A lysine on a β-strand, its long hydrocarbon stem ending in a positive charge, marks the site examined here. It belongs to a translation elongation factor EFTu/EF1A C-terminal domain-containing protein from a Flavobacteriales bacterium, of which the sequence shown may be a single domain. The binder is a 125-residue nanobody (VHH). All structures and outcomes are computed, and none has been checked by experiment.

Target: MSTSSEIFAQIAFLSTKNGGRSVPFGQGFSPKLVFDSSPCEYFTIFNLSDSDTLFPGDQIKLQLQIKGNPGIHLHKGASFILLEGQRTIGSGTIMDILSEQ

Starting nanobody: QVQLVESGGGLVQAGGSLRLSCAASGRTFSKLDLGWFRQAPGKEREFVAAISGSSGRTYYADSVKGRFTISRDNAKNTVYLQMNSLKPEDTAVYYCAASEIPIALLSTEKLYDYWGQGTQVTVSS

Residues are numbered sequentially along each chain, without an antibody numbering scheme. The lysine is target K61, and the starting nanobody meets it through CDR3. Binder P102, A104 and L111 use their backbones to hydrogen-bond with it, S99 adds another hydrogen bond, and D113 forms a salt bridge. Binder T108, K110 and L111 gather around target F8, while the backbone of binder L105 bonds to D52 in an acidic target loop. Each candidate carries one mutation and is compared with the current lead, initially this starting design.

## Candidate 1: L111→F

With L111→F in CDR3, predicted binding is reduced. The leucine rests against target F8, K61 and L62, whereas the phenylalanine variant cannot be placed reliably on the target. An aromatic ring is chemically reasonable for such a patch, so the cause is unclear.

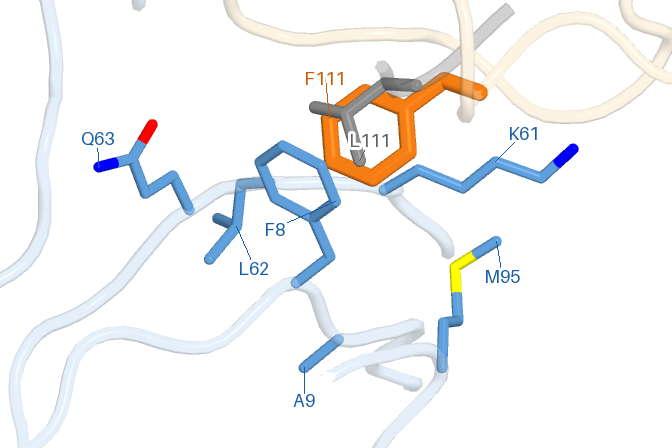
L111→F near target F8, K61, L62 and M95, with the old side chain gray, the new one orange and target residues blue. Only one of the repeated predictions is pictured each time, with dashes for its possible hydrogen bonds; the description keeps to bonds found in a majority of the models.

## Candidate 2: K110→L

The neighboring mutation K110→L scores below the current lead. Binder K110 lies against target F8, and its replacement leaves the complex without a dependable model. Leucine could also cover a ring, which suggests that the lysine's reach or charge is useful.

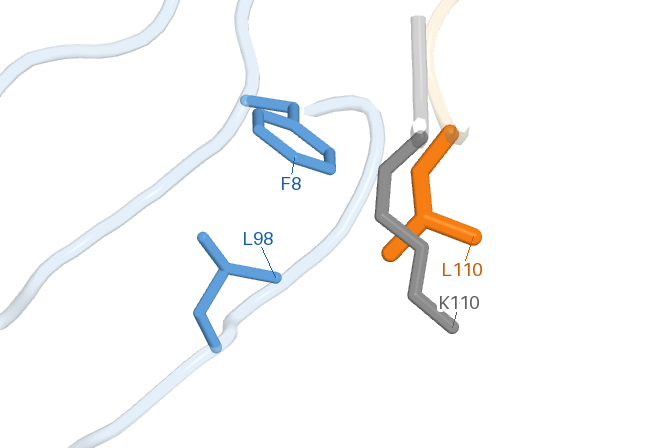
K110→L beside target F8 and L98.

## Candidate 3: I103→L

Computed binding goes down with I103→L in CDR3. The isoleucine only grazes target I60 and K61, yet its isomer leaves the binder's position uncertain. So little contact does not account for the loss.

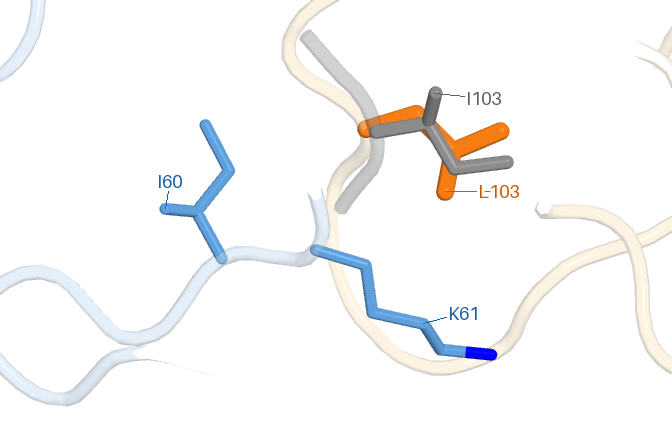
I103→L with target I60 and K61.

## Candidate 4: I101→P

The predicted effect of I101→P is strongly negative. Binder I101 in CDR3 spans target Q10, Q59, I60 and K61, and no credible arrangement emerges for the variant. Proline offers less side-chain surface and restricts the backbone, probably a poor trade directly before binder P102.

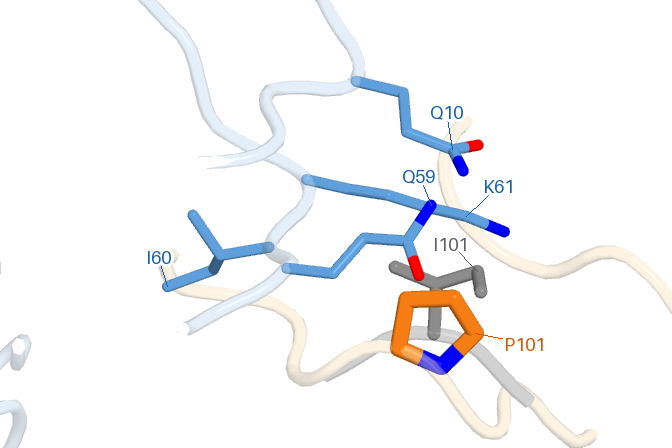
I101→P among target Q10, Q59, I60 and K61.

## Candidate 5: L111→D

The L111→D variant is expected to be a much weaker binder. No trustworthy complex replaces the leucine's fit against target F8, K61 and L62. Although aspartate might pair with a lysine, burying its charge among these largely nonpolar surfaces is likely to be costly.

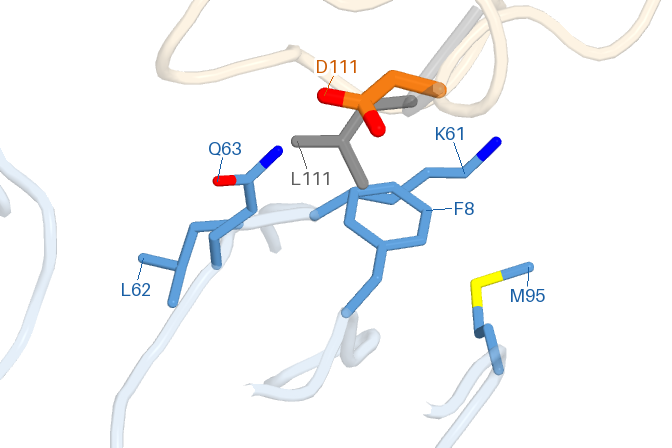
L111→D facing target F8, K61, L62 and M95.

## Candidate 6: L111→V

With L111→V, computed binding falls sharply. Valine stays nonpolar but is shorter and branches next to the backbone, so it may not cover target F8, K61 and L62 as leucine does. The variant's placement is too uncertain to confirm this, and the starting design remains the current lead.

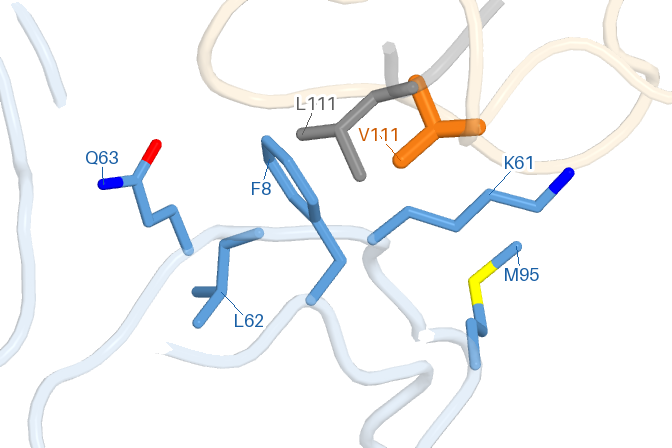
L111→V alongside target F8, K61, L62 and M95.

## Candidate 7: S52→R

With S52→R in CDR2, predicted binding is improved. The serine has no lasting contact with the target, while the arginine hydrogen-bonds to the backbone of target D50 and lies against target D52. A long, positive side chain plausibly suits this acidic loop well enough to offset the loss of binder L105's backbone bond to D52. The mutation is carried forward.

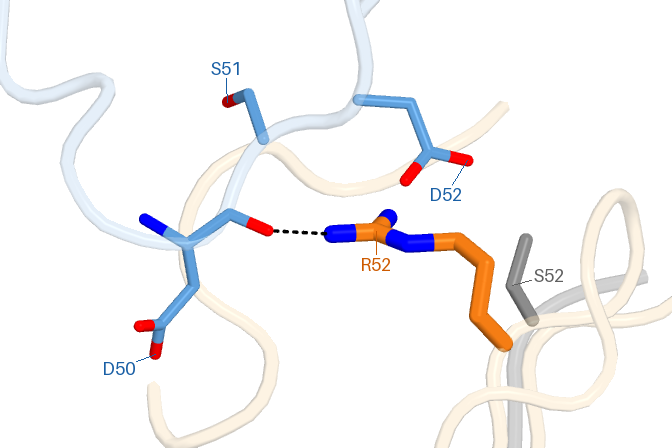
S52→R at the target loop of D50, S51 and D52.

## Candidate 8: I103→L

Repeated alongside binder R52, I103→L scores below the current lead. The leucine now settles against target K61, which the isoleucine only brushes, so closer contact brings no benefit. Isoleucine may instead help CDR3 hold its shape, since β-branched residues favor an extended backbone.

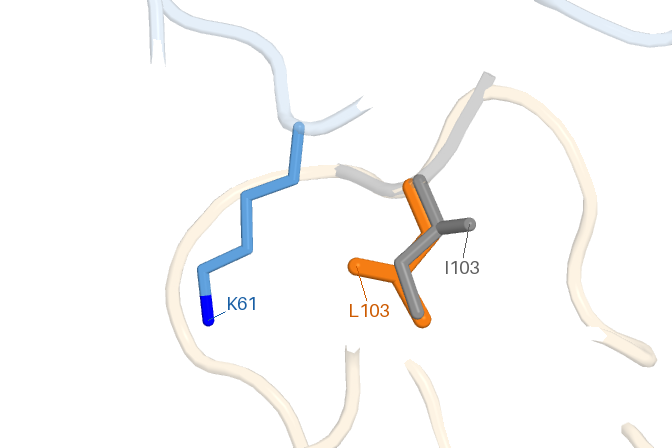
I103→L next to target K61.

## Candidate 9: S99→Q

Predicted binding is greatly reduced by S99→Q in CDR3. The serine hydrogen-bonds to target K61, and the glutamine variant finds no convincing position on the target. Glutamine can form hydrogen bonds too, but it may be too long for the space around the lysine.

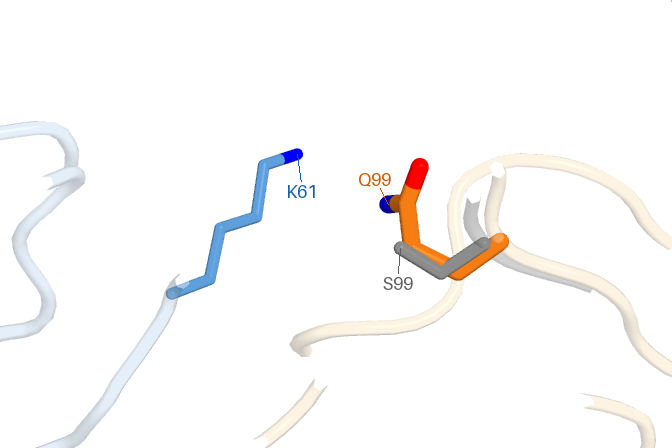
S99→Q beside target K61.

## Candidate 10: P102→R

The predicted effect of P102→R in CDR3 is positive. Arginine preserves the proline's backbone-to-backbone bond with target K61 and adds a salt bridge to D58, a hydrogen bond to the backbone of T53 and contact with I60. Its stem and charged tip appear well matched to a nonpolar strand residue with an acid nearby. Binder R57 also gains a salt bridge to target D52. The current lead now carries S52→R + P102→R.

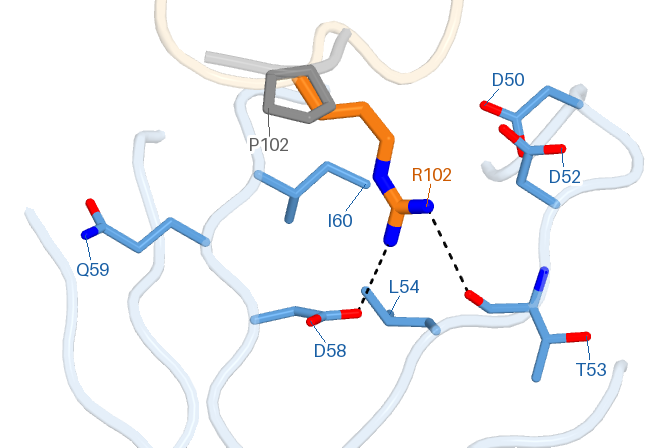
P102→R near target D52, T53, D58 and I60.

## Candidate 11: I103→Y

The I103→Y variant scores far below the current lead. The isoleucine makes only glancing contact with target K61, and with tyrosine the complex cannot be modelled reliably. Taken with the leucine results, this suggests a position sensitive to side-chain shape, for reasons the contacts do not reveal.

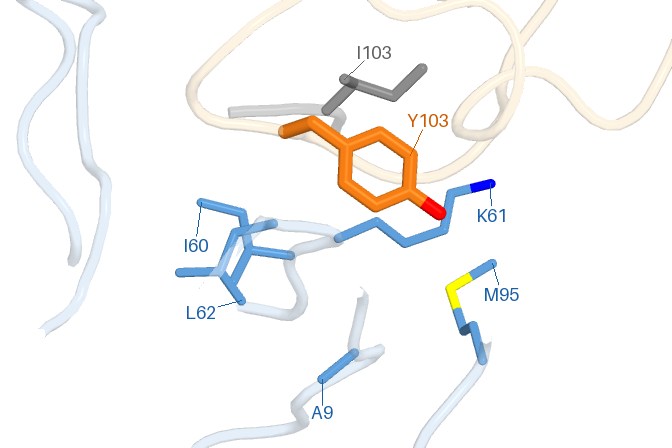
I103→Y, laid onto the earlier design's pose, with target I60, K61, L62 and M95.

## Candidate 12: L111→I

Computed binding drops steeply with L111→I. In the current lead, the leucine reaches target M95 as well as F8, K61 and L62. Isoleucine keeps all of these except L62, along with the backbone bond to K61. Elsewhere, binder R52 gains contact with target D52, but binder R57 loses its salt bridge there. Branching near the backbone may prevent the side chain from filling the patch.

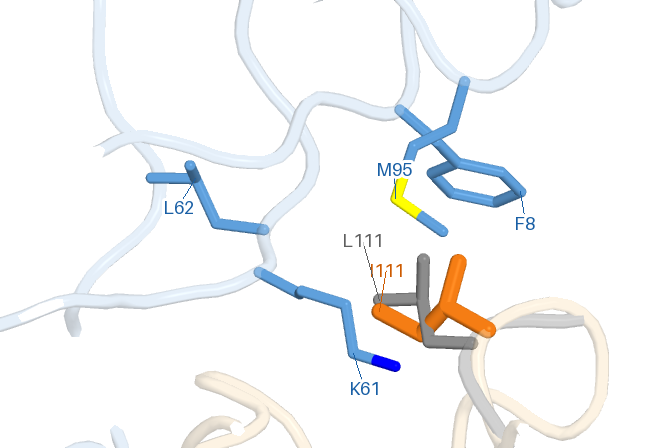
L111→I against target F8, K61, L62 and M95.

## Candidate 13: L111→S

The L111→S variant is expected to bind far more weakly. Serine retains the backbone bond to target K61, but of the leucine's packing partners only F8 remains, and binder T108 loses its own contact with F8. The backbone bond alone seems unable to compensate for a small, polar side chain.

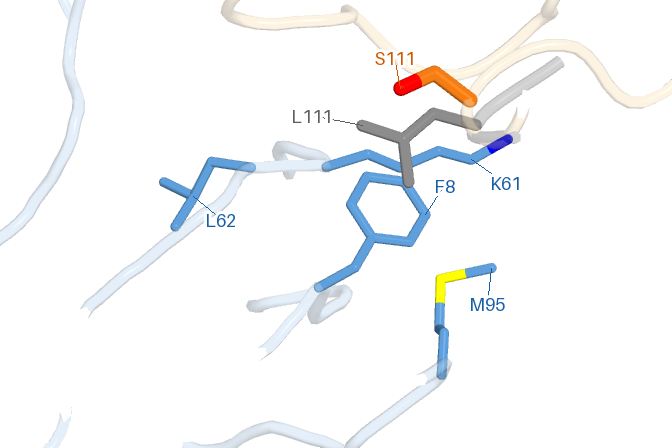
L111→S with target F8, K61, L62 and M95.

## Candidate 14: T108→D

For T108→D in CDR3, the predicted effect is markedly negative. Both residues lie against target F8, so a lost contact is not the explanation. More likely, a carboxylate is a poor neighbor for the aromatic ring, where threonine can offer a methyl group and carries no charge.

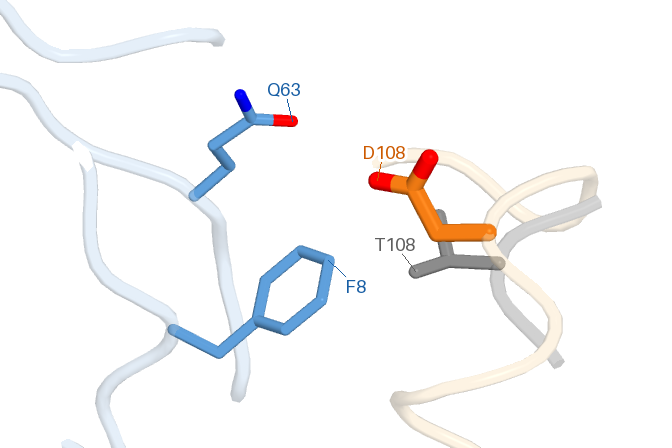
T108→D beside target F8 and Q63.

## Candidate 15: R57→L

Predicted binding is reduced by R57→L in CDR2. The arginine hydrogen-bonds to target S51 and forms a salt bridge with target D52, whereas leucine merely skims both. Losing these interactions probably explains the result and supports a preference for positive, hydrogen-bonding groups at this loop.

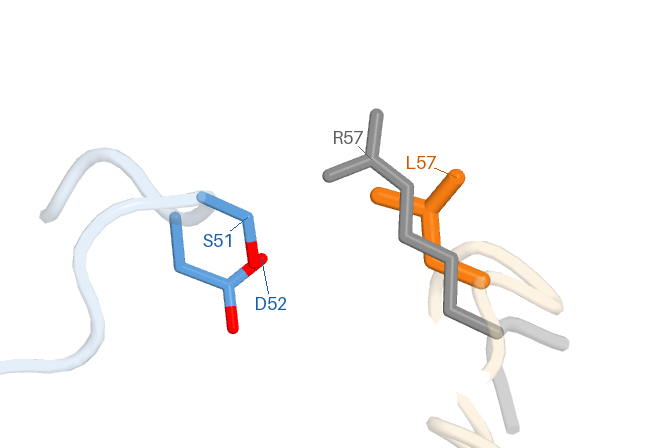
R57→L near target S51 and D52.

## Candidate 16: R102→I

The R102→I variant is expected to be a weaker binder. Isoleucine keeps the backbone bond to target K61 and touches D58 and I60, but forfeits the D58 salt bridge and the hydrogen bond to T53. Binder R57 also loses its bridge to target D52, and binder I101 its contact with target Q10, while binder L105 picks up target S49. The arginine's charged tip thus appears to supply something that packing cannot.

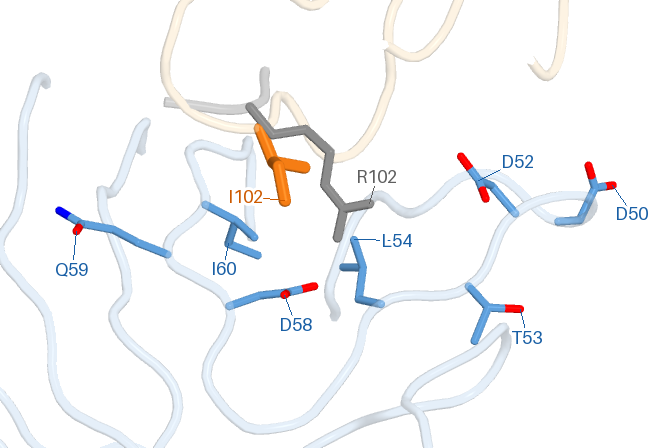
R102→I with target D52, T53, D58 and I60.

## Candidate 17: L111→V

Tested with binder R52 and R102 in place, L111→V scores below the current lead. Like isoleucine, valine keeps target F8, K61 and M95 but misses L62, and binder R57 loses its salt bridge. Binder R52 and Y59 gain hydrogen bonds to the backbone of target D50, which may explain why the penalty is milder than with isoleucine.

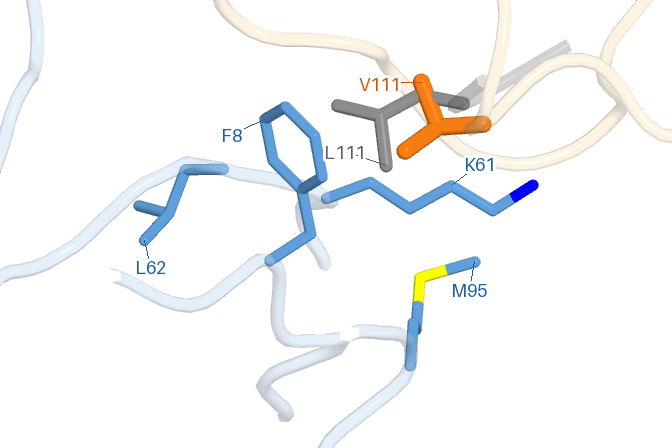
L111→V among target F8, K61, L62 and M95.

## Candidate 18: L111→F

On this same background, computed binding goes up with L111→F, and the mutation is retained. Phenylalanine keeps the leucine's contacts with target F8, K61, L62 and M95 and its backbone bond to K61. Binder R52 gains contact with target D52, and binder Y59 bonds to the backbone of target D50. The same mutation lowered predicted binding in the starting design, so the two added arginines may steady an arrangement that accommodates the ring.

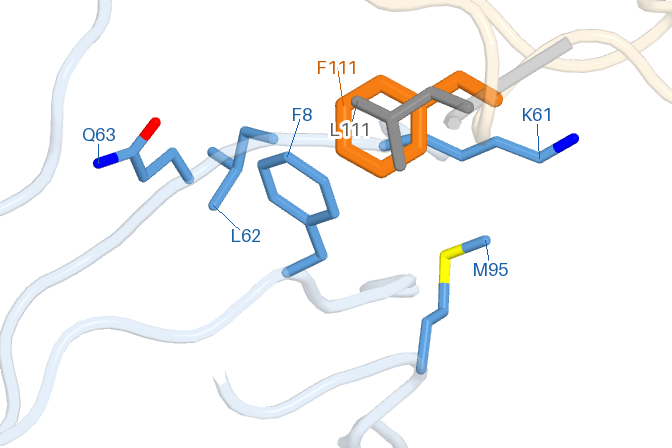
L111→F with target F8, K61, L62, Q63 and M95.

## The resulting design

The best design carries S52→R + P102→R + L111→F. Its predicted binding is far above that of the starting nanobody, although the modelled interface is only moderately confident.

Final nanobody: QVQLVESGGGLVQAGGSLRLSCAASGRTFSKLDLGWFRQAPGKEREFVAAIRGSSGRTYYADSVKGRFTISRDNAKNTVYLQMNSLKPEDTAVYYCAASEIRIALLSTEKFYDYWGQGTQVTVSS

In this model, binder R52 forms the salt bridge to target D52, and binder S54 and S55 add hydrogen bonds to it, while R57 no longer shows a steady contact. Binder K110 pairs with target D96 but also lies near the like charge of target K76.

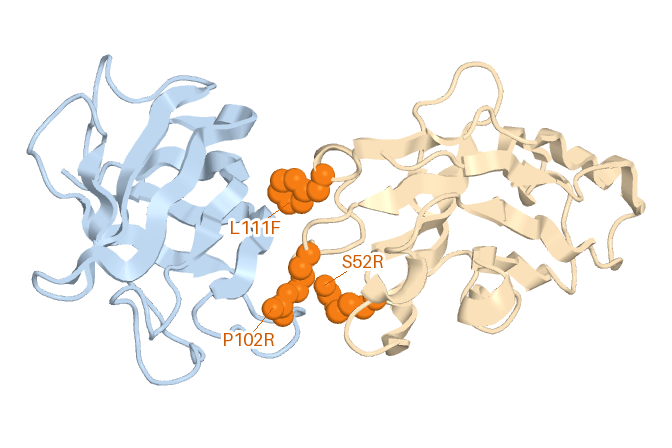
The whole final complex, with the target pale blue, the binder pale orange and the side chains that differ from the start as orange spheres.

## What the target wants from a binder

The predictions favor a CDR3 that runs along target K61, bonding to it through the backbone at binder positions 102, 104 and 111, with a small serine at 99 and the salt bridge from D113. Isoleucine is preferred over the alternatives tried at 101, where it covers the strand surface, and at 103, despite little contact.

The target patch of F8, L62 and M95 favors a large nonpolar side chain at binder position 111 that reaches L62. Leucine serves, and phenylalanine does better once both added arginines are present. Binder T108 and K110 complete the cover around F8. On the acidic side, the predictions favor arginines, at binder 52 and 57 for the target's D50 to D52 loop and at 102 for target D58 and T53.

They disfavor small, charged or β-branched residues at 111, aspartate at 108, leucine at 110, proline at 101, glutamine at 99, and nonpolar replacements for the arginines at 57 and 102.